Engineer: The starting design is an antibody Fv against a helix-turn-helix protein from Cuneatibacter caecimuris.

Target, possibly a single domain: MIQKGNGMGNTKIAEILKYYRKLNDMSVEDVSEELKGRNIVAAPKTIYGWESGRTSPAADTLMNLCKIYNITDVLAAFGYAGQDESLLLKDLNEEEKKVLLAYRNLPQMQPAVKKLLGVESDSSTK

Starting Fv: VH: QVHLVQSGAEVKKPGASVKVSCKASGYTYTNFVIHWVRQAPGQRLEWMGWIRFDINLTRYSQKFQDRVTITRDTSASTAYMELSSLRSEDTAVYYCALADLKLQPPIMDIWGQGTMVTVSS VL: DIVMTQSPDSLAVSLGERATINCKSSQNLYDSDLGLNLLAWYQQKPGQPPKLLFYWASTRASGVPDRFSGSGSGTDFTLTISSLQAEDVAVYYCHQSFDRTQTFGGGTKVEIK

Computed backbone of the complex, before any changes:
């Protein structure tokens, strides 16, 4: 698949994919076999193409590669996200997410919750 | 605390097989690698292979690939190393070691206590 | 397989003196895609499993005293103990993870003179 215009995003994805494969001590053949077990056909030659930047994996294949390489913050790993926001979301389990959503949906309760949790702003000196 | 607990010492005759277990206690996820490393008395450490616990991927030392099988049971958080066609030179302490894939880098940071395997007639 | 050669095989050092352990690999351990030398150092005391000291040649593992340092690149690596302590009596191993088959050096036994 040919990317439009500047290949910076494609080159960045290629570099990050190769980095994580080697960091996980996996050969291209290992990755090919793991993808095959997930019903994704990618010969070693195809994977070399992704890692050179000549082609890009499809979105589903990229997500599966992230799972194989233990990349949990995909946007941060590939340089597409703000560090602070991605870090907070990445660290939350399902129960914590439910608490956060409830907090956001009850703005009138937020001051009381902050007080109970001891997380009131230091700007309280205002 | 995560730690590795190995099965007890074994005495085997030549030609038999041995299966050593390595339980990852206190570990709540499967994103790790278990290495197997042996050490014959007075000899250097010798890497045998690893298993990636989350995806059941294995890699074997060229020396052992025809005789070693590394498996895992994710429900028991346990890896196994089976060495077949035992010889007297397989007498050694067998260690498992864990590399935590979430903590980067994937290095042998946590070691089991070792399992002595003695092969004698 | 990559051959890891350690020198010396045995080293006797007075308390408080410097101990230097060398490791040479038969192949370059620098991975240009990772930007890392895939070499580690382990300490093994009698009757105990190995303990990781350094990885990527020079990165200190958690809990390793400051008197230990790892250096080198490519094929030549050094582990240094700047001021030997009694608890440092052990056998030290270098290890490579560059190749598909990982290998250890022959070990260097460090003793108090």
């Amino acid at each position: 698949m040919i990317q439009k215009g500047n290949g910076m995003g494609n080159t960045k994805i290629a570099e990050i994919l190769k980095y994580y494969r080697k960091l996980n001590d996996m050969s291209v053949e290992d990755v090919s076999e793991e993808l095959k077990g997930r019903n994704i056909v990618a010969a070693p030659k195809t994977i070399y193409g992704w890692e050179s930047g000549r082609t890009s994996p499809a979105a589903d294949t990229l997500m599966n590669l992230c799972k194989i390489y233990n990349i949990t913050d995909v946007l941060a790993a590939f340089g597409y996200a703000g560090q602070d926001e991605s870090l907070l979301l990445k660290d939350l389990n399902e129960e914590e997410k439910k608490v956060l959503l409830a907090y956001r949906n009850l703005p009138q309760m937020q001051p009381a919750v902050k007080k109970l949790l001891g997380v009131e702003s230091d700007s309280s000196t205002k | 605390q995560v730690h590795l607990v190995q099965s007890g010492a074994e005495v085997k005759k030549p030609g038999a097989s041995v299966k050593v277990s390595c339980k990852a206690s206190g570990y709540t996820y499967t994103n790790f690698v278990i290495h197997w490393v042996r050490q014959a008395p007075g000899q250097r450490l010798e890497w045998m292979g690893w298993i990636r616990f989350d995806i059941n991927l294995t890699r074997y030392s060229q020396k052992f690939q025809d005789r070693v099988t590394i498996t895992r049971d994710t429900s028991a958080s346990t890896a196994y190393m089976e060495l077949s066609s035992l010889r007297s030179e397989d007498t050694a302490v067998y260690y498992c070691a864990l590399a935590d894939l979430k903590l980067q880098p994937p290095i042998m940071d946590i070691w089991g206590q070792g399992t002595m395997v003695t092969v004698s007639s | 397989d990559i051959v890891m050669t350690q020198s010396p095989d045995s080293l006797a050092v007075s308390l408080g003196e410097r101990a230097t352990i060398n490791c040479k690999s038969s192949q370059n351990l620098y991975d240009s895609d990772l930007g890392l030398n895939l070499l580690a150092w382990y300490q093994q005391k009698p009757g105990q499993p190995p303990k990781l000291l350094f990885y990527w040649a020079s990165t200190r593992a958690s809990g390793v005293p400051d008197r230990f340092s790892g250096s080198g690149s490519g094929t030549d690596f050094t582990l240094t103990i700047s001021s030997l302590q009694a608890e440092d009596v052990a056998v030290y191993y270098c290890h490579q993870s560059f190749d598909r088959t990982q290998t250890f050096g022959g070990g260097t036994k460090v003793e108090i003179k």

How does it sit?

Analyst: All the complexes are models, so every binding outcome is a prediction rather than a measurement. H: and L: mark the heavy and light chains, each numbered sequentially, and target residues have no prefix. CDR-L1 lies against the helix carrying Lys18, Tyr19, Lys22 and Leu23. CDR-H2 covers Asp25, Met26, Asp30 and Glu34, with H:Trp50 hydrogen-bonding to Asp25 and H:Arg59 forming salt bridges to both aspartates. H:Asn31 meets Asn70, and H:Gln104 rests on Leu23. This design is the template until a round improves on it.

Engineer: The first replacement is L:Leu34Phe, in CDR-L1, where the leucine packs against Tyr19, Lys22 and Leu23. What happens?

Analyst: Predicted binding is far weaker, and no reliable pose emerges. The leucine probably fits snugly against the helix, leaving little room for a rigid ring.

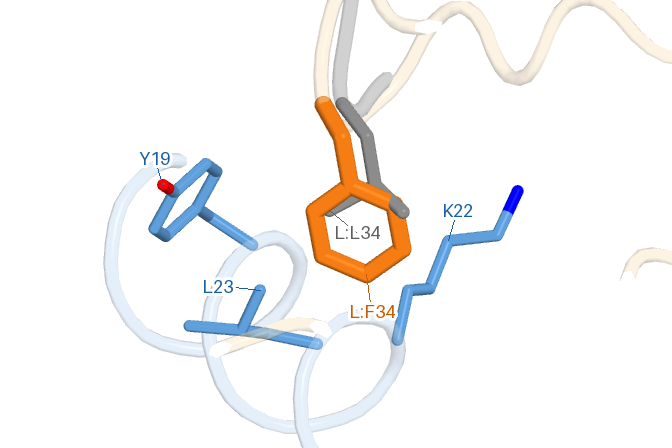
L:Leu34Phe overlaid on the earlier pose by Tyr19, Lys22 and Leu23, with the old side chain gray, the new one orange and the target blue. Dashes in these pictures mark polar contacts in a single prediction; the text counts only contacts that most of the models share.

Engineer: Next door, L:Asp33 lies against Lys18 and Lys22 and forms salt bridges with both. What about L:Asp33Pro?

Analyst: The calculation strongly disfavors it and cannot place the binder with confidence. Proline removes the charge and restricts the loop's backbone, and either could be responsible.

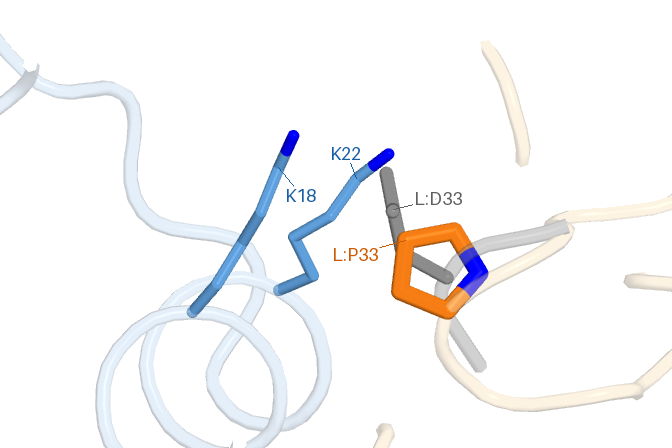
L:Asp33Pro overlaid on the earlier pose, with Lys18 and Lys22.

Engineer: In CDR-H2, H:Arg52 hydrogen-bonds to the backbone of Ile68. How does H:Arg52Tyr fare?

Analyst: It is inferior by the score. The tyrosine bonds to the Asn24 backbone instead and touches Asn24 and Met26. A few contacts appear elsewhere, but H:Asn31 loses Asn70. Arginine's long reach to Ile68 may help hold that edge of the interface.

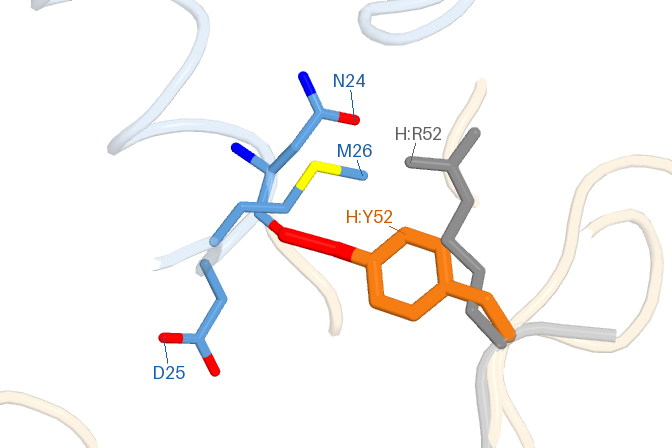
H:Arg52Tyr with Asn24, Asp25 and Met26, the old binder overlaid on the new pose.

Engineer: In the same loop, H:Ile55 rests on Glu34. And H:Ile55Pro?

Analyst: Predicted affinity decreases. Proline still touches Glu34, but the hydrogen bond from H:Asn31 to Asn70 disappears, perhaps because the loop is slightly reshaped.

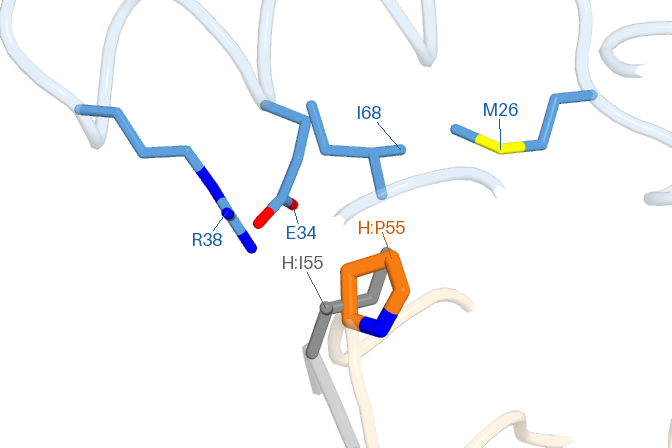
H:Ile55Pro with Met26, Glu34, Arg38 and Ile68.

Engineer: Back at the aspartate bridging Lys18 and Lys22, what does L:Asp33Tyr do?

Analyst: The modelled interface deteriorates. The pose shifts, and the tyrosine lies on Glu15, Ile16 and Tyr19, hydrogen-bonding to Glu15. H:Leu101 takes over Asn70 from H:Asn31, and H:Trp50 loses its bond to Asp25. The new packing apparently cannot repay the lost salt bridges.

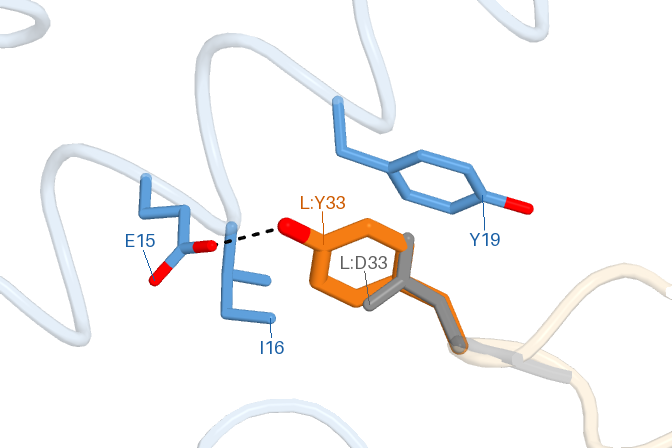
L:Asp33Tyr with Glu15, Ile16 and Tyr19, the old binder overlaid on the new pose.

Engineer: And L:Asp33Asn, at that same lysine-facing position?

Analyst: Predicted binding is weaker. The asparagine touches only Tyr19, and the binder shifts, again breaking the bond from H:Trp50 to Asp25. Asparagine is nearly aspartate's shape but neutral, which points to charge as what matters here.

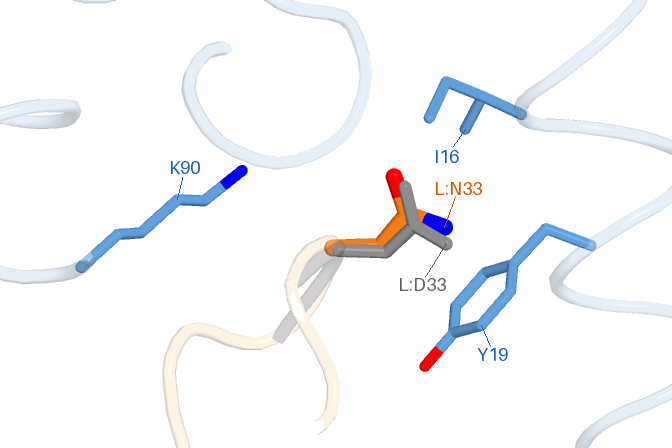
L:Asp33Asn with Ile16, Tyr19 and Lys90, the old binder overlaid on the new pose.

Engineer: H:Asp54, in CDR-H2, only grazes Asn70. What comes of H:Asp54Arg?

Analyst: The calculation disfavors it. In a shifted pose, the arginine bonds to the backbones of Lys67 and Ile68 but sits near Arg38, which likely repels it. H:Arg52 also loses its bond to Ile68, and H:Asn31 its bond to Asn70.

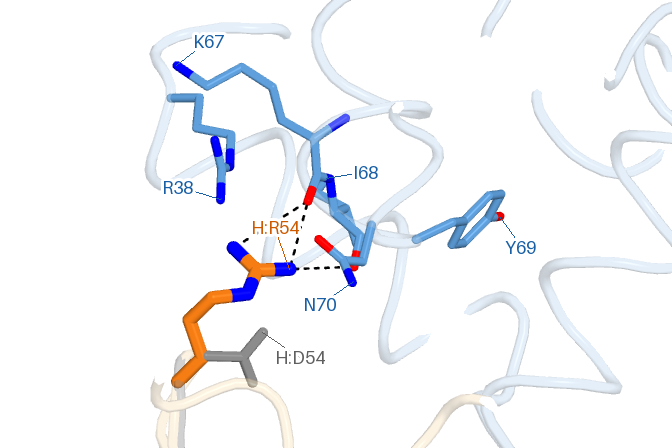
H:Asp54Arg with Arg38, Lys67, Ile68, Tyr69 and Asn70, the old binder overlaid on the new pose.

Engineer: H:Ala99, in CDR-H3, has no lasting contact with the target. What about H:Ala99Trp?

Analyst: Predicted affinity increases, and this becomes the template. The pose adjusts and the tryptophan packs on Asn24 and Asp25. Its broad ring probably covers surface that alanine cannot reach.

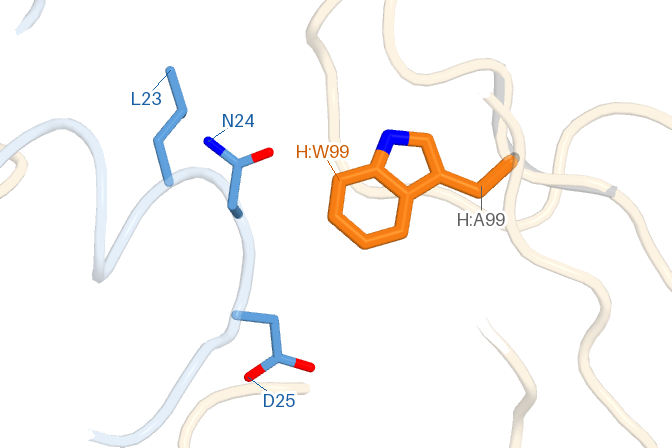
H:Ala99Trp with Leu23, Asn24 and Asp25, the old binder overlaid on the new pose.

Engineer: Next is H:Arg52Val + L:Asp33Trp, replacing the residues that bond to the Ile68 backbone and to Lys18 and Lys22. How does the pair do?

Analyst: It is far inferior by the score, with no trustworthy pose. Removing polar anchors from both chains is a plausible cause, though their shares cannot be separated.

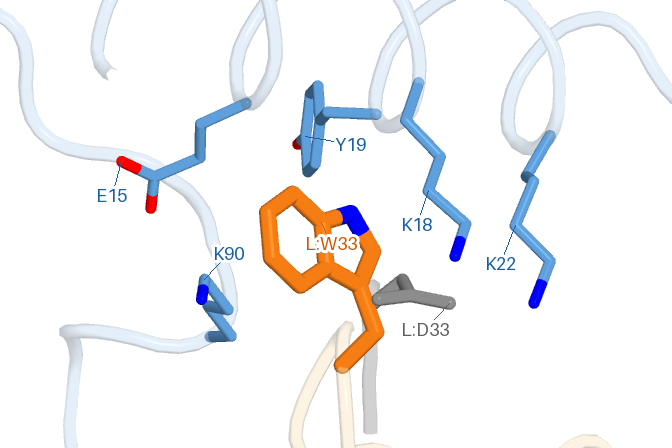
L:Asp33Trp overlaid on the earlier pose, with Glu15, Lys18, Tyr19, Lys22 and Lys90.

Engineer: In this template L:Leu34 still sits on Tyr19, Lys22 and Leu23, and its backbone bonds to that of Lys90. What does L:Leu34Tyr give?

Analyst: Predicted binding is much weaker, and the placement is uncertain. As with phenylalanine, the ring seems a poor fit for the space leucine occupies.

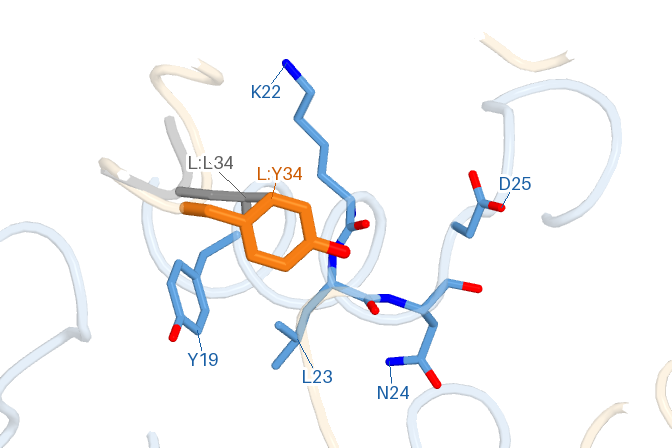
L:Leu34Tyr overlaid on the earlier pose, with Tyr19, Lys22, Leu23, Asn24 and Asp25.

Engineer: L:Ser32 in CDR-L1 brushes Lys90, and L:Ser58 in CDR-L2 has no regular partner. What about L:Ser32Asp + L:Ser58Trp?

Analyst: Predicted affinity is essentially unchanged, so the template stays. The aspartate still only brushes Lys90, while the tryptophan lies on the target's Lys97, Lys98 and Leu101. L:Tyr30 gains a hydrogen bond to Lys97, and L:Asp31 stops packing on Lys22. These peripheral gains may be worth little, or may be offset by that loss.

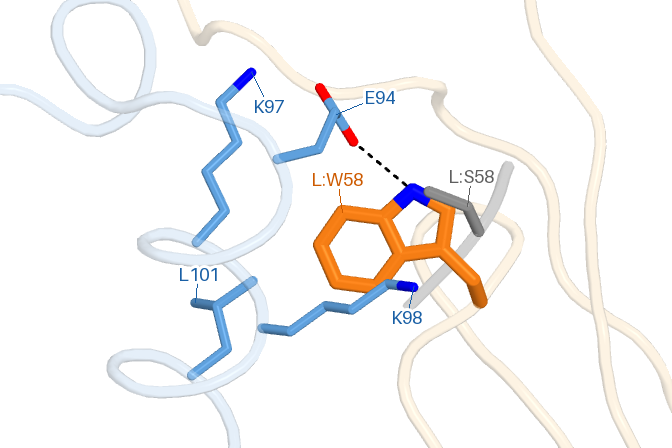
L:Ser58Trp with the target's Glu94, Lys97, Lys98 and Leu101.

Engineer: H:Pro105, in CDR-H3, makes no consistent target contact. How does H:Pro105Arg fare?

Analyst: The calculation favors it, and it joins H:Ala99Trp in the template. The arginine has no stable partner either, so contacts don't explain the gain. Removing proline might let the loop settle differently.

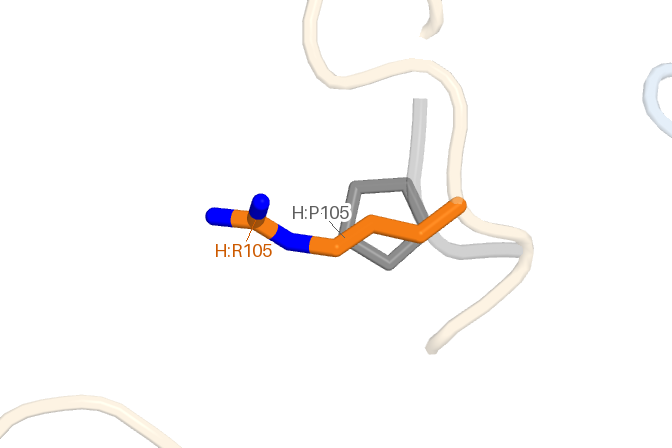
H:Pro105Arg, the old binder overlaid on the new pose, with no target residue near enough to draw.

Engineer: L:Asp33 still pairs with Lys18 and Lys22. What does L:Asp33Tyr do on this template?

Analyst: Predicted affinity decreases. This time the tyrosine packs on both lysines and hydrogen-bonds to Lys18. Even with the same partners, a neutral ring appears to be no substitute for a carboxylate.

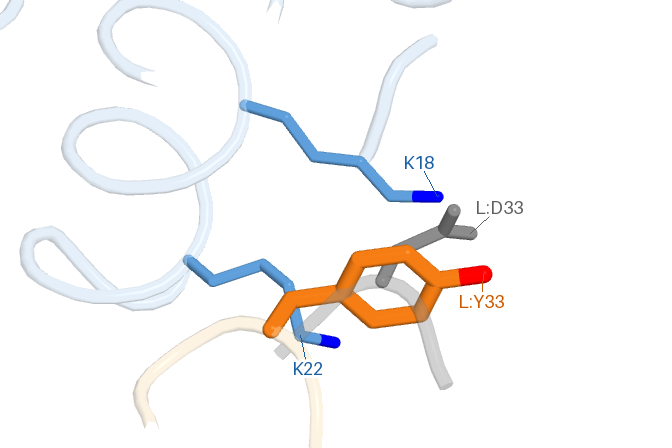
L:Asp33Tyr with Lys18 and Lys22.

Engineer: Then comes H:Tyr29Ser + H:Asn56Pro, in CDR-H1 and CDR-H2. Neither old residue keeps contact with the target. What is the outcome?

Analyst: The modelled interface improves, and both replacements enter the template. The pose shifts, with the serine still off the target and the proline just grazing Glu34. The effect may come through loop shape, but contacts offer little explanation, and neither replacement can be credited alone.

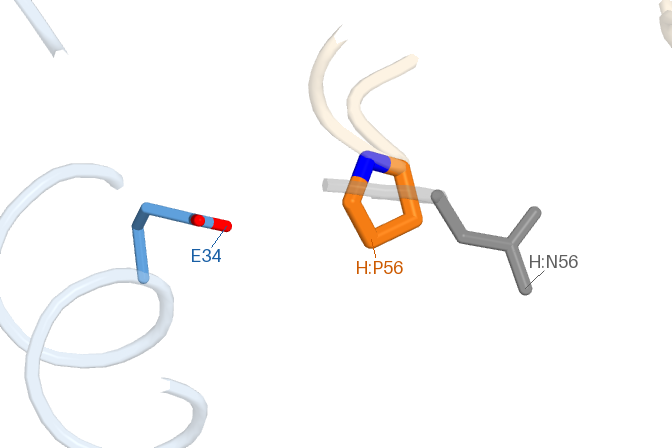
H:Asn56Pro with Glu34.

Engineer: What about H:Asp54Asn + H:Asp100Pro? The first aspartate skims Asn70, and the second, in CDR-H3, has no steady partner.

Analyst: Predicted binding is far weaker. The pose moves, leaving the asparagine barely on Lys67 and Ile68 and the proline off the target. H:Arg105 now reaches Lys22, Leu23 and Asp25, but packing is lost between H:Trp99 and Asp25, H:Leu101 and Asn70, and H:Gln104 and Tyr20. Proline may distort CDR-H3, though the change at H:Asp54 could also contribute.

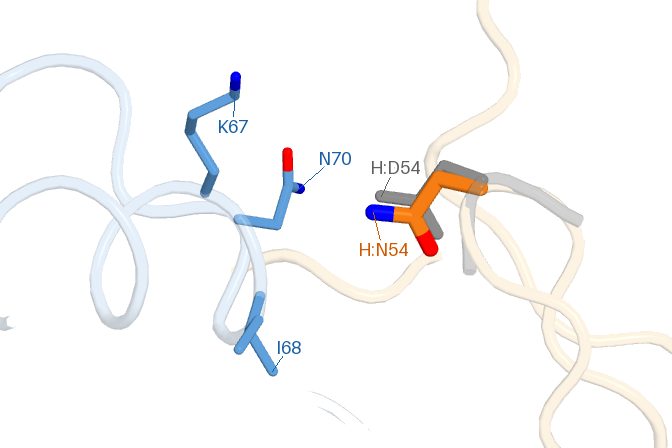
H:Asp54Asn with Lys67, Ile68 and Asn70, the old binder overlaid on the new pose.

Engineer: Which design is best overall?

Analyst: The one carrying H:Tyr29Ser + H:Asn56Pro + H:Ala99Trp + H:Pro105Arg. It is far superior to the start by the score, and its interface is modelled with confidence.

Final Fv: VH: QVHLVQSGAEVKKPGASVKVSCKASGYTSTNFVIHWVRQAPGQRLEWMGWIRFDIPLTRYSQKFQDRVTITRDTSASTAYMELSSLRSEDTAVYYCALWDLKLQRPIMDIWGQGTMVTVSS VL: DIVMTQSPDSLAVSLGERATINCKSSQNLYDSDLGLNLLAWYQQKPGQPPKLLFYWASTRASGVPDRFSGSGSGTDFTLTISSLQAEDVAVYYCHQSFDRTQTFGGGTKVEIK

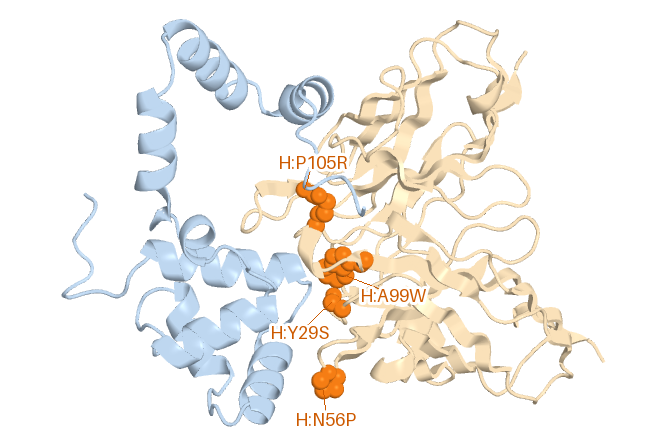
The whole final complex, target pale blue and binder pale orange, with side chains that differ from the start as orange spheres.

Engineer: So what does this target want from a binder?

Analyst: At the Lys18 to Leu23 helix, the predictions favor a negative charge at L:Asp33 for the two lysines, supported by L:Asp31 at Lys22, and an aliphatic side chain at L:Leu34. They favor a large aromatic at H:Trp99, over Asn24 and Asp25, and a long hydrogen-bond donor at H:Arg52 for the Ile68 backbone.

The best model also keeps H:Trp50 and H:Arg59 on the acidic patch, H:Leu57 on Met26 and Asp30, and H:Ile55 on Glu34. H:Asn31, H:Leu101 and H:Gln104 gather around Asn70. Of these, only H:Ile55 is probed by a replacement.

The predictions disfavor neutralizing L:Asp33, putting an aromatic ring at L:Leu34, or adding positive charge near Arg38. Proline depends on its site: it is disfavored at L:Asp33 and H:Ile55, yet belongs to a favored pair at H:Pro56. Extra contacts alone are a poor guide, since the favored replacements all fall at positions with no steady target contact beforehand and leave the main salt bridges in place.